Scientist: The target is the bacterial antirestriction protein ArdA: MEKTIRIYVANLHMYNSGNMLGNWFELPVSKQQIFRALKIGREGFGEEWIILDYEAPFKIHEYESIDKLNHYAEKLEELPDFLIANLEEAMEYEDLEQILENRGENFTIYGDVSTEEELGYEVVENVYGSISNLSQDQLERYFNYEAFGRDIAIESSGFYGSGGYIEYMG

The starting minibinder is: MPPRTPREARREELAARAIFFLLDQLGNPAWPDLERRYDGTSDPEERRAIFREAEALFRRVMAAR

The predicted pose of the binder on its target:
């Protein structure tokens, strides 16, 4: 998943007249440059535009603010790859503006985890030094990783996404 | 001292959950009270004290086996 925003913008007056005047823009591109390219605001061409298509790690609506999208495009590079790959689901936990502002600090991933047993194992591995009196061998023999992972998944805010289990800690 | 990151705070919580889970698996009856007290406070220092109590209990249970 690329860390870019591309939008196909069309002159709305021309589009409604059956004459496509539009192009792809990879953001950030100033509103002025887009309007100039699409003759938006020139006499006889109307003052309105519409976003007809996009390529981005999140959904973009037809009338979304270009200035807002430019701001987002500037910050996307700062997000970790796992979050870019799962951004739409992550947005159910925290607004996109906030995710970008805090560089996704409230999300973590347990890599290559797709089952409750794997989650239980990864959490125990992460904290093993804090529960210090079982040997690894005893832990593997006696610890019910699936049941523990289920309890953690129920209690945590998270989801199984691309690349692992993504947890929201905010 | 700088405040803990969200990840560090979550790691501490997960260690506590693991200890409560182990005590439950071993049949020790104290874990529900420990967990109730843990969940009943948002104070990091109180949570750490409860964790140390749980860890000490776990060590005693394992030493007796």
């Amino acid at each position: 998943m690329e860390k870019t925003i591309r939008i196909y913008v069309a002159n709305l007056h021309m589009y409604n007249s059956g004459n496509m005047l539009g192009n792809w823009f990879e953001l950030p591109v100033s509103k002025q440059q887009i309007f100039r390219a699409l003759k938006i605001g020139r006499e006889g061409f109307g003052e309105e535009w519409i976003i007809l298509d996009y390529e981005a790690p999140f959904k973009i609506h037809e009338y979304e603010s270009i200035d807002k999208l430019n701001h987002y495009a500037e910050k996307l590079e700062e997000l970790p790859d796992f979050l870019i790959a799962n951004l739409e689901e992550a947005m159910e936990y925290e607004d996109l503006e906030q995710i970008l502002e805090n560089r996704g600090e409230n999300f973590t991933i347990y890599g290559d985890v797709s089952t409750e047993e794997e989650l239980g194992y990864e959490v125990v591995e992460n904290v093993y030094g804090s529960i210090s009196n079982l040997s690894q061998d005893q832990l593997e023999r006696y610890f019910n990783y699936e049941a523990f992972g289920r309890d953690i998944a129920i209690e945590s805010s998270g989801f199984y996404g691309s690349g692992g289990y993504i947890e929201y800690m905010g | 001292m700088p405040p803990r990151t969200p990840r560090e705070a979550r790691r501490e919580e997960l260690a506590a959950r693991a200890i409560f889970f182990l005590l439950d698996q071993l049949g020790n009856p104290a874990w529900p009270d420990l967990e109730r007290r843990y969940d009943g406070t948002s104070d990091p220092e109180e949570r750490r004290a409860i964790f140390r109590e749980a860890e000490a209990l776990f060590r005693r249970v394992m030493a007796a086996r």

Colleague: All structures and outcomes here are computed predictions, untested by experiment.

Scientist: Does Arg7Gly + Arg10Glu + Ala15Ser make a better binder than the starting design?

Colleague: No, a far poorer one is predicted, with no reliable pose. Originally, binder Arg7 hydrogen-bonds to target Thr108, Arg10 forms a salt bridge with target Glu167, and Ala15 rests against target Val127. Glu10 would put like charges together, a plausible cause, though the substitutions aren't separated. The start remains the baseline.

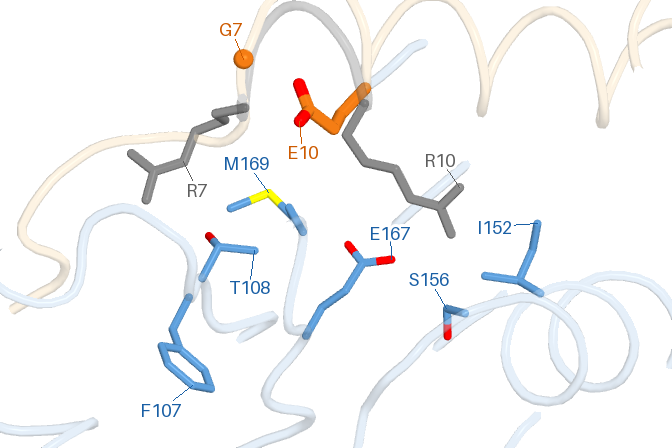
Arg10Glu and Arg7Gly on the earlier pose near target Thr108, Glu167 and Met169, with old side chains gray, new ones orange and target residues blue. Each close-up shows one of several predicted models, with close polar atoms joined by dashes; the discussion ignores those that don't recur across predictions.

Scientist: Where does Arg10Tyr + Ile19Val land relative to the baseline?

Colleague: Far below it, with no dependable placement predicted. Tyrosine cannot replace the salt bridge to target Glu167, and valine shortens the side chain touching target Ile131. Either could matter.

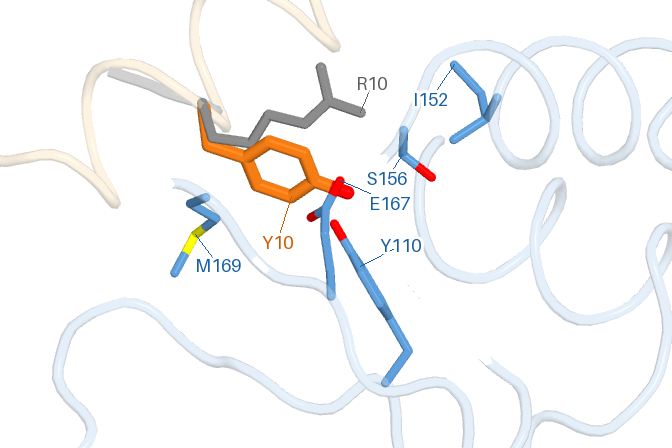
Arg10Tyr on the earlier pose, near target Tyr110, Glu167 and Met169.

Scientist: Does the Glu55Gln variant bind more tightly?

Colleague: Yes, more tightly in the prediction. Glu55, on the binder's third helix, only grazes the target, whereas Gln55 hydrogen-bonds to the backbone of target Ser130. The amide can donate a hydrogen bond where the carboxylate cannot, which may explain the gain. Binder Arg17 also picks up contact with target Ile152. This becomes the baseline.

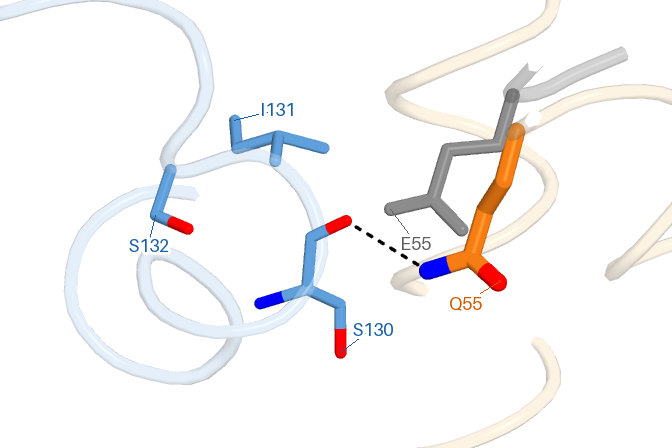
Glu55Gln beside target Ser130, Ile131 and Ser132.

Scientist: Tell me plainly whether Arg11Lys helps or harms binding.

Colleague: It harms predicted binding, so the baseline stands. Lysine keeps the hydrogen bond to target Asn126's backbone but loses arginine's packing against target Val127, and binder Arg17 leaves target Ile152. Those losses may outweigh binder Phe58's new contact with target Ser132.

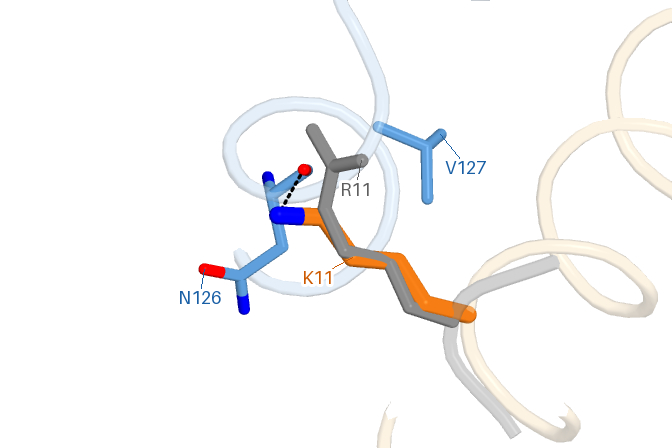
Arg11Lys beside target Asn126 and Val127.

Scientist: Does binding rise after Arg10Glu + Ala18Leu + Gln25Leu?

Colleague: No, predicted binding falls sharply, leaving the pose uncertain. In the baseline, binder Arg10 pairs with target Glu155 and Glu167, Ala18 touches target Phe148, and Gln25 skims target Tyr142 and Asn144. An acid facing those glutamates is suspect, but this step cannot judge either leucine separately.

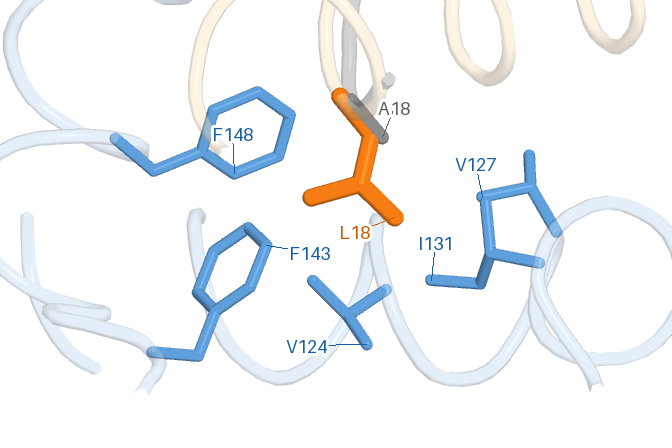
Ala18Leu on the earlier pose, among target Val124, Val127, Phe143 and Phe148.

Scientist: Is the Leu14Lys + Phe21Tyr version a better binder?

Colleague: No, it is modelled as much poorer, without a settled pose. Binder Leu14 lies against target Val123 and Ile152, where burying lysine's charge would probably be costly. Binder Phe21 sits against target Phe143, Asn144, Ala147 and Phe148, where an added hydroxyl might not fit.

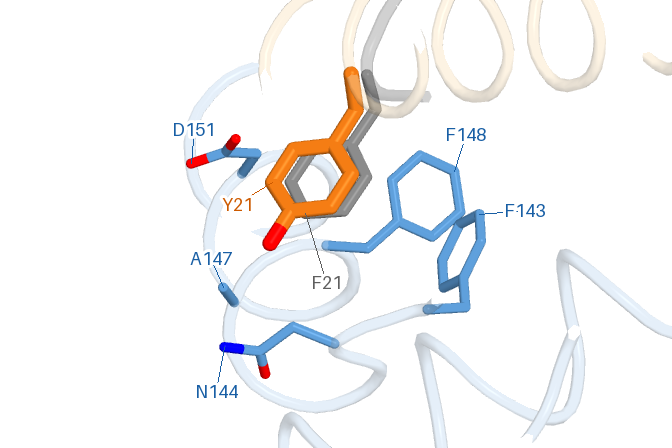
Phe21Tyr on the earlier pose, near target Phe143, Phe148 and Asp151.

Scientist: Where does Pro6Leu + Ala15Val + Gln25Thr land?

Colleague: Far below the baseline, and its predicted placement is unreliable. Binder Pro6 touches target Met169 beforehand, Ala15 meets target Val127, and Gln25 makes little contact. Valine and threonine both branch near the backbone and may weaken the binder's first helix, but the cause is unresolved.

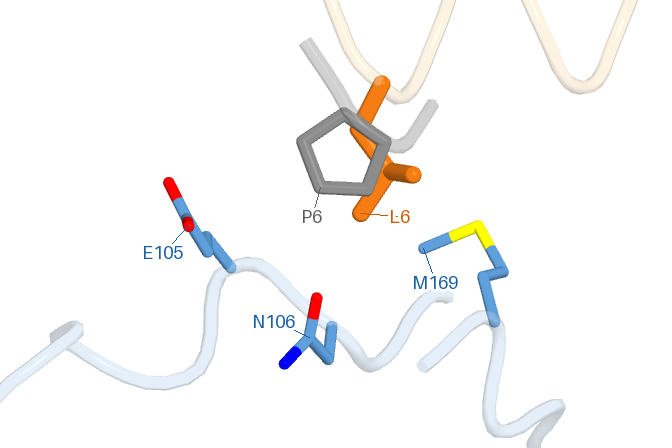
Pro6Leu on the earlier pose, near target Glu105, Asn106 and Met169.

Scientist: Does Ala18Leu + Phe21His + Met62Gln bind more tightly than the baseline?

Colleague: Yes, tighter binding is predicted, and it becomes the baseline. Where binder Ala18 reaches only target Phe148, Leu18 adds target Val124, Val127, Ile131 and Phe143, apparently filling a hydrophobic hollow. Binder His21 keeps contact with both phenylalanines and hydrogen-bonds to target Asp151. Binder Gln62 trades methionine's packing against target Leu134 for hydrogen bonds to target Gln138 and the Asn133 backbone. No substitution can take the credit alone.

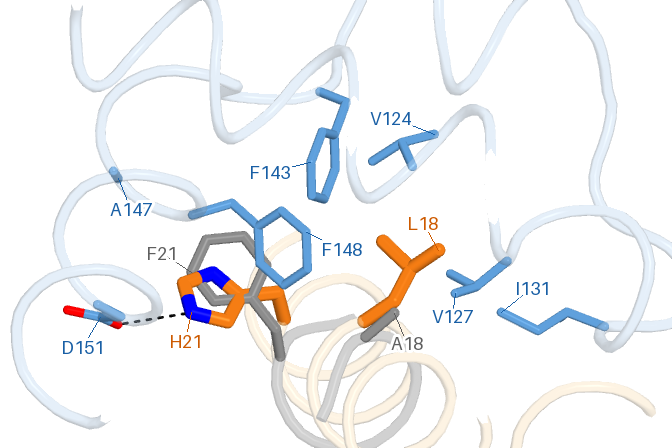
Ala18Leu and Phe21His among target Val127, Ile131, Phe143, Phe148 and Asp151.

Scientist: Does Arg11Trp help or harm?

Colleague: It harms computed binding and is dropped. Tryptophan lies against target Asn126 and Val127, replacing arginine's backbone hydrogen bond to the former, while binder Arg59 gains contact with target Ser132. The bulky ring may suit this spot poorly, though the contacts don't clearly explain the decline.

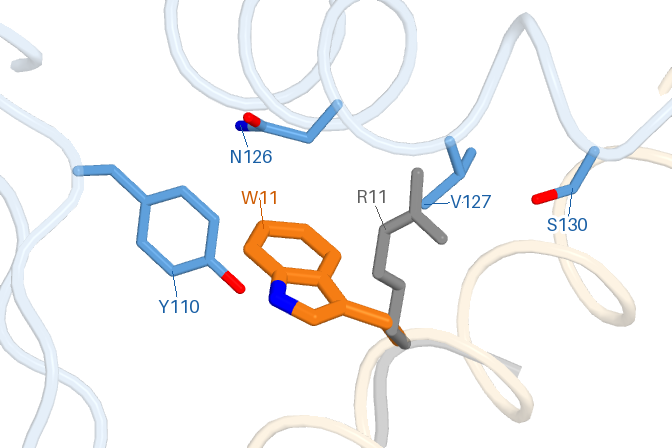
Arg11Trp near target Tyr110, Asn126 and Val127.

Scientist: Does binding rise after Arg11Lys + Ile19Leu?

Colleague: Yes, it is predicted to rise, and both substitutions join the baseline. Binder Lys11 loses the hydrogen bond to target Asn126, while Leu19 keeps isoleucine's contact with target Ile131. Binder Leu18 now reaches target Tyr128, and Gln55 shifts its hydrogen bonding from target Ser130 to Ser132's backbone and side chain. Since Arg11Lys alone hurts an earlier baseline, Leu19 may be improving the fit, but the background differs too.

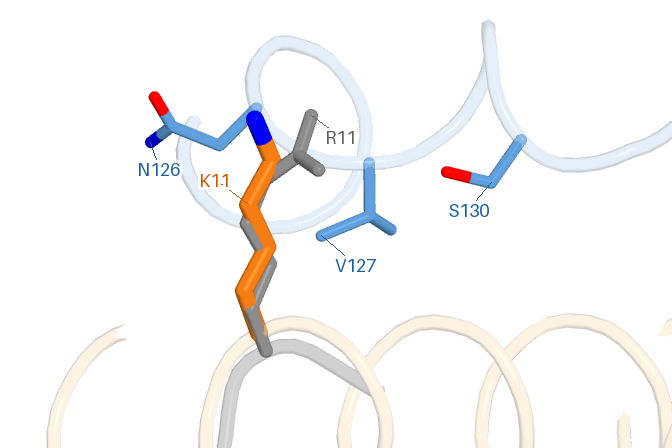
Arg11Lys near target Asn126, Val127 and Ser130.

Scientist: Is the Leu18Met + Gln62Asn version a better binder?

Colleague: No, they're predicted to be on par, so the baseline stays. Methionine touches the same hydrophobic target residues, and asparagine keeps the hydrogen bonds to target Asn133 and Gln138. Similar chemistry seems sufficient, although binder Arg17 and Gln25 lose some packing.

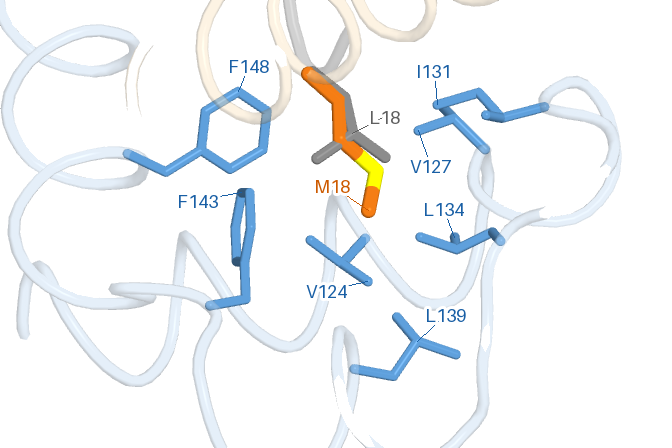
Leu18Met among target Val124, Ile131, Phe143 and Phe148.

Scientist: Where does Leu14Ile + His21Leu + Gln62His land?

Colleague: Far below the baseline, with no trustworthy pose computed. Binder Leu21 cannot make histidine's hydrogen bond to target Asp151, Ile14 changes the shape facing target Val123 and Ile152, and His62 may not reproduce glutamine's hydrogen bonds. Any could contribute.

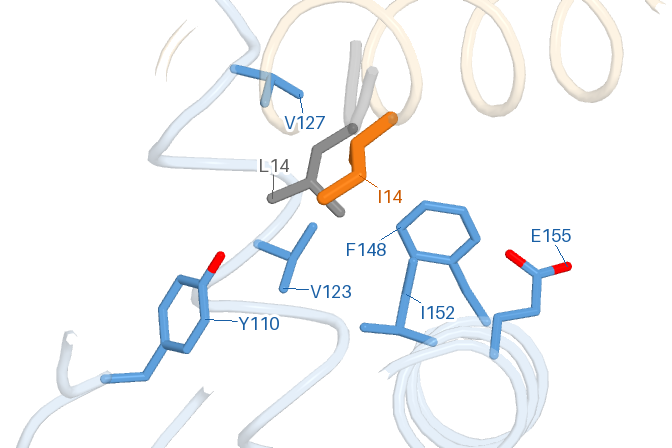
Leu14Ile near target Val123, Val127 and Ile152.

Scientist: Does Arg10Glu + Glu13Val + Arg65Tyr bind more tightly?

Colleague: No, much less tightly by prediction, and it finds no clear position. Replacing binder Glu13 removes a like charge near target Glu155, and binder Arg65 hardly reaches target Gln138 anyway. Reversing binder Arg10's charge beside the target's glutamates is again the likeliest problem.

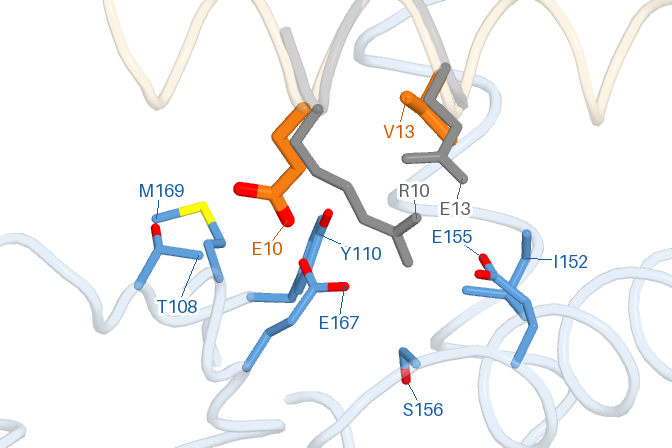
Arg10Glu and Glu13Val on the earlier pose, near target Glu155, Glu167 and Met169.

Scientist: Tell me whether Arg10Ala + Glu13Ala + Ala15Ile helps or harms.

Colleague: It greatly harms expected binding, and the pose is unresolved. Binder Ala10 adds no repulsion, so simply losing the salt bridges may be costly. However, binder Ile15 could also crowd target Val127, where alanine fits.

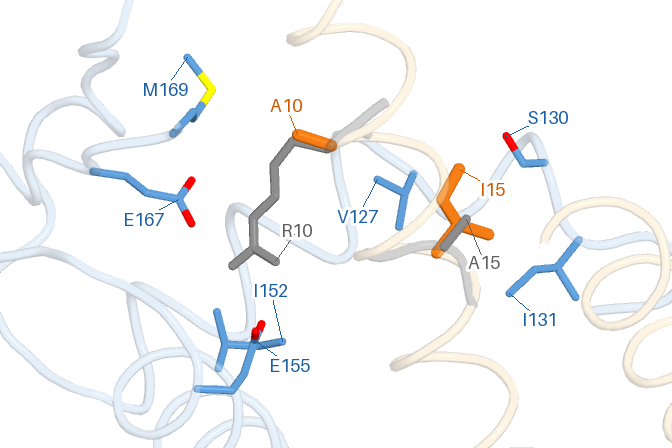
Arg10Ala and Ala15Ile on the earlier pose, near target Val127, Glu155 and Glu167.

Scientist: Does binding rise after Ala15His + Leu18Trp?

Colleague: No, modelled binding falls steeply, and the binder sits differently. Its His15 now hydrogen-bonds to target Tyr8 and Tyr15, while its Trp18 contacts target Leu12, Tyr15, Asn16 and Leu52. Perhaps the larger rings cannot fit the original site around target Val127.

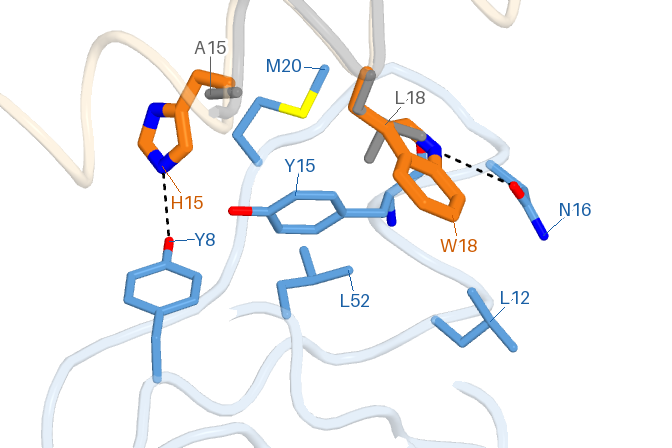
Leu18Trp and Ala15His near target Tyr8, Leu12, Tyr15 and Leu52, with the old binder laid onto the new pose.

Scientist: Is Arg10Gln + Gln55Asn + Phe58Ser a better binder?

Colleague: No, it is predicted to be far poorer, with no convincing placement. Binder Gln10 lacks the charge for salt bridges, Asn55 may fall short of target Ser132, and Ser58 removes a ring lying against target Ile131, Leu134 and Gln138. Their effects cannot be separated.

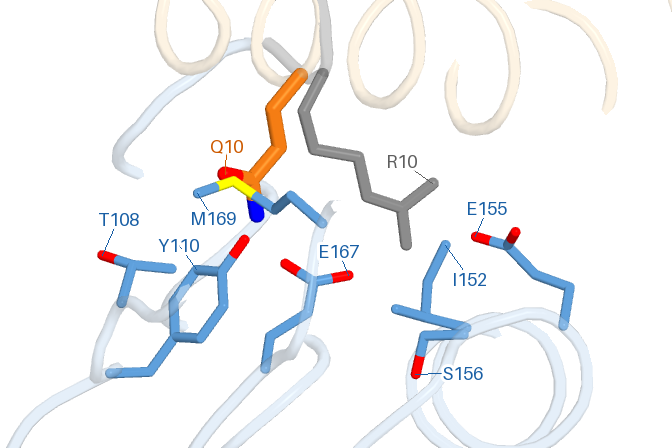
Arg10Gln on the earlier pose, near target Glu155, Glu167 and Met169.

Scientist: Where does Arg59Val + Arg65Ala land?

Colleague: On par in the predictions, leaving the baseline unchanged. Binder Val59 still touches target Asn133, but arginine's hydrogen bond to target Ser132 goes, as does binder Gln55's bond to that side chain. Binder Ala65 gives up only a glancing contact with target Gln138. Both arginines appear dispensable.

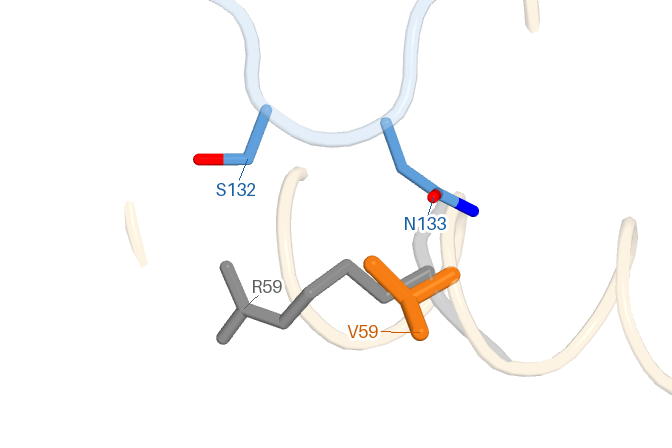
Arg59Val beside target Ser132 and Asn133.

Scientist: Which design is best overall?

Colleague: The one carrying Arg11Lys + Ala18Leu + Ile19Leu + Phe21His + Glu55Gln + Met62Gln, predicted to bind far better than the start: MPPRTPREARKEELAARLLFHLLDQLGNPAWPDLERRYDGTSDPEERRAIFREAQALFRRVQAAR

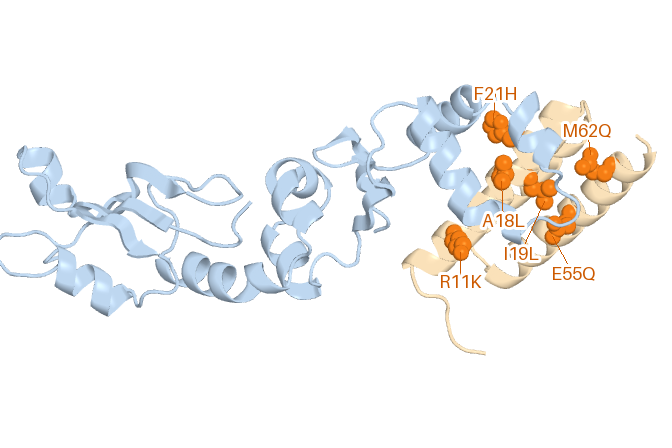
The final complex, with the target pale blue, the binder pale orange and side chains that differ from the start as orange spheres.

Scientist: What does this target want from a binder?

Colleague: The predictions favor a hydrophobic face on the binder's first helix: Leu14, a small Ala15, leucine or methionine at 18, Leu19 and Leu22. These cover the target's patch around Val123, Val127, Ile131, Phe143 and Phe148. Beside it, they favor binder Arg10 facing target Glu155 and Glu167, and a ring at 21 that can hydrogen-bond to target Asp151. On the third helix, they favor Phe58 for packing and neutral amides at 55 and 62 for target Ser132, Asn133 and Gln138. Only Glu55Gln shows a gain in isolation.

They disfavor tryptophan at binder position 11 and every variant that replaces Arg10, alters Leu14 or enlarges Ala15, although those last three kinds of substitution always come with others.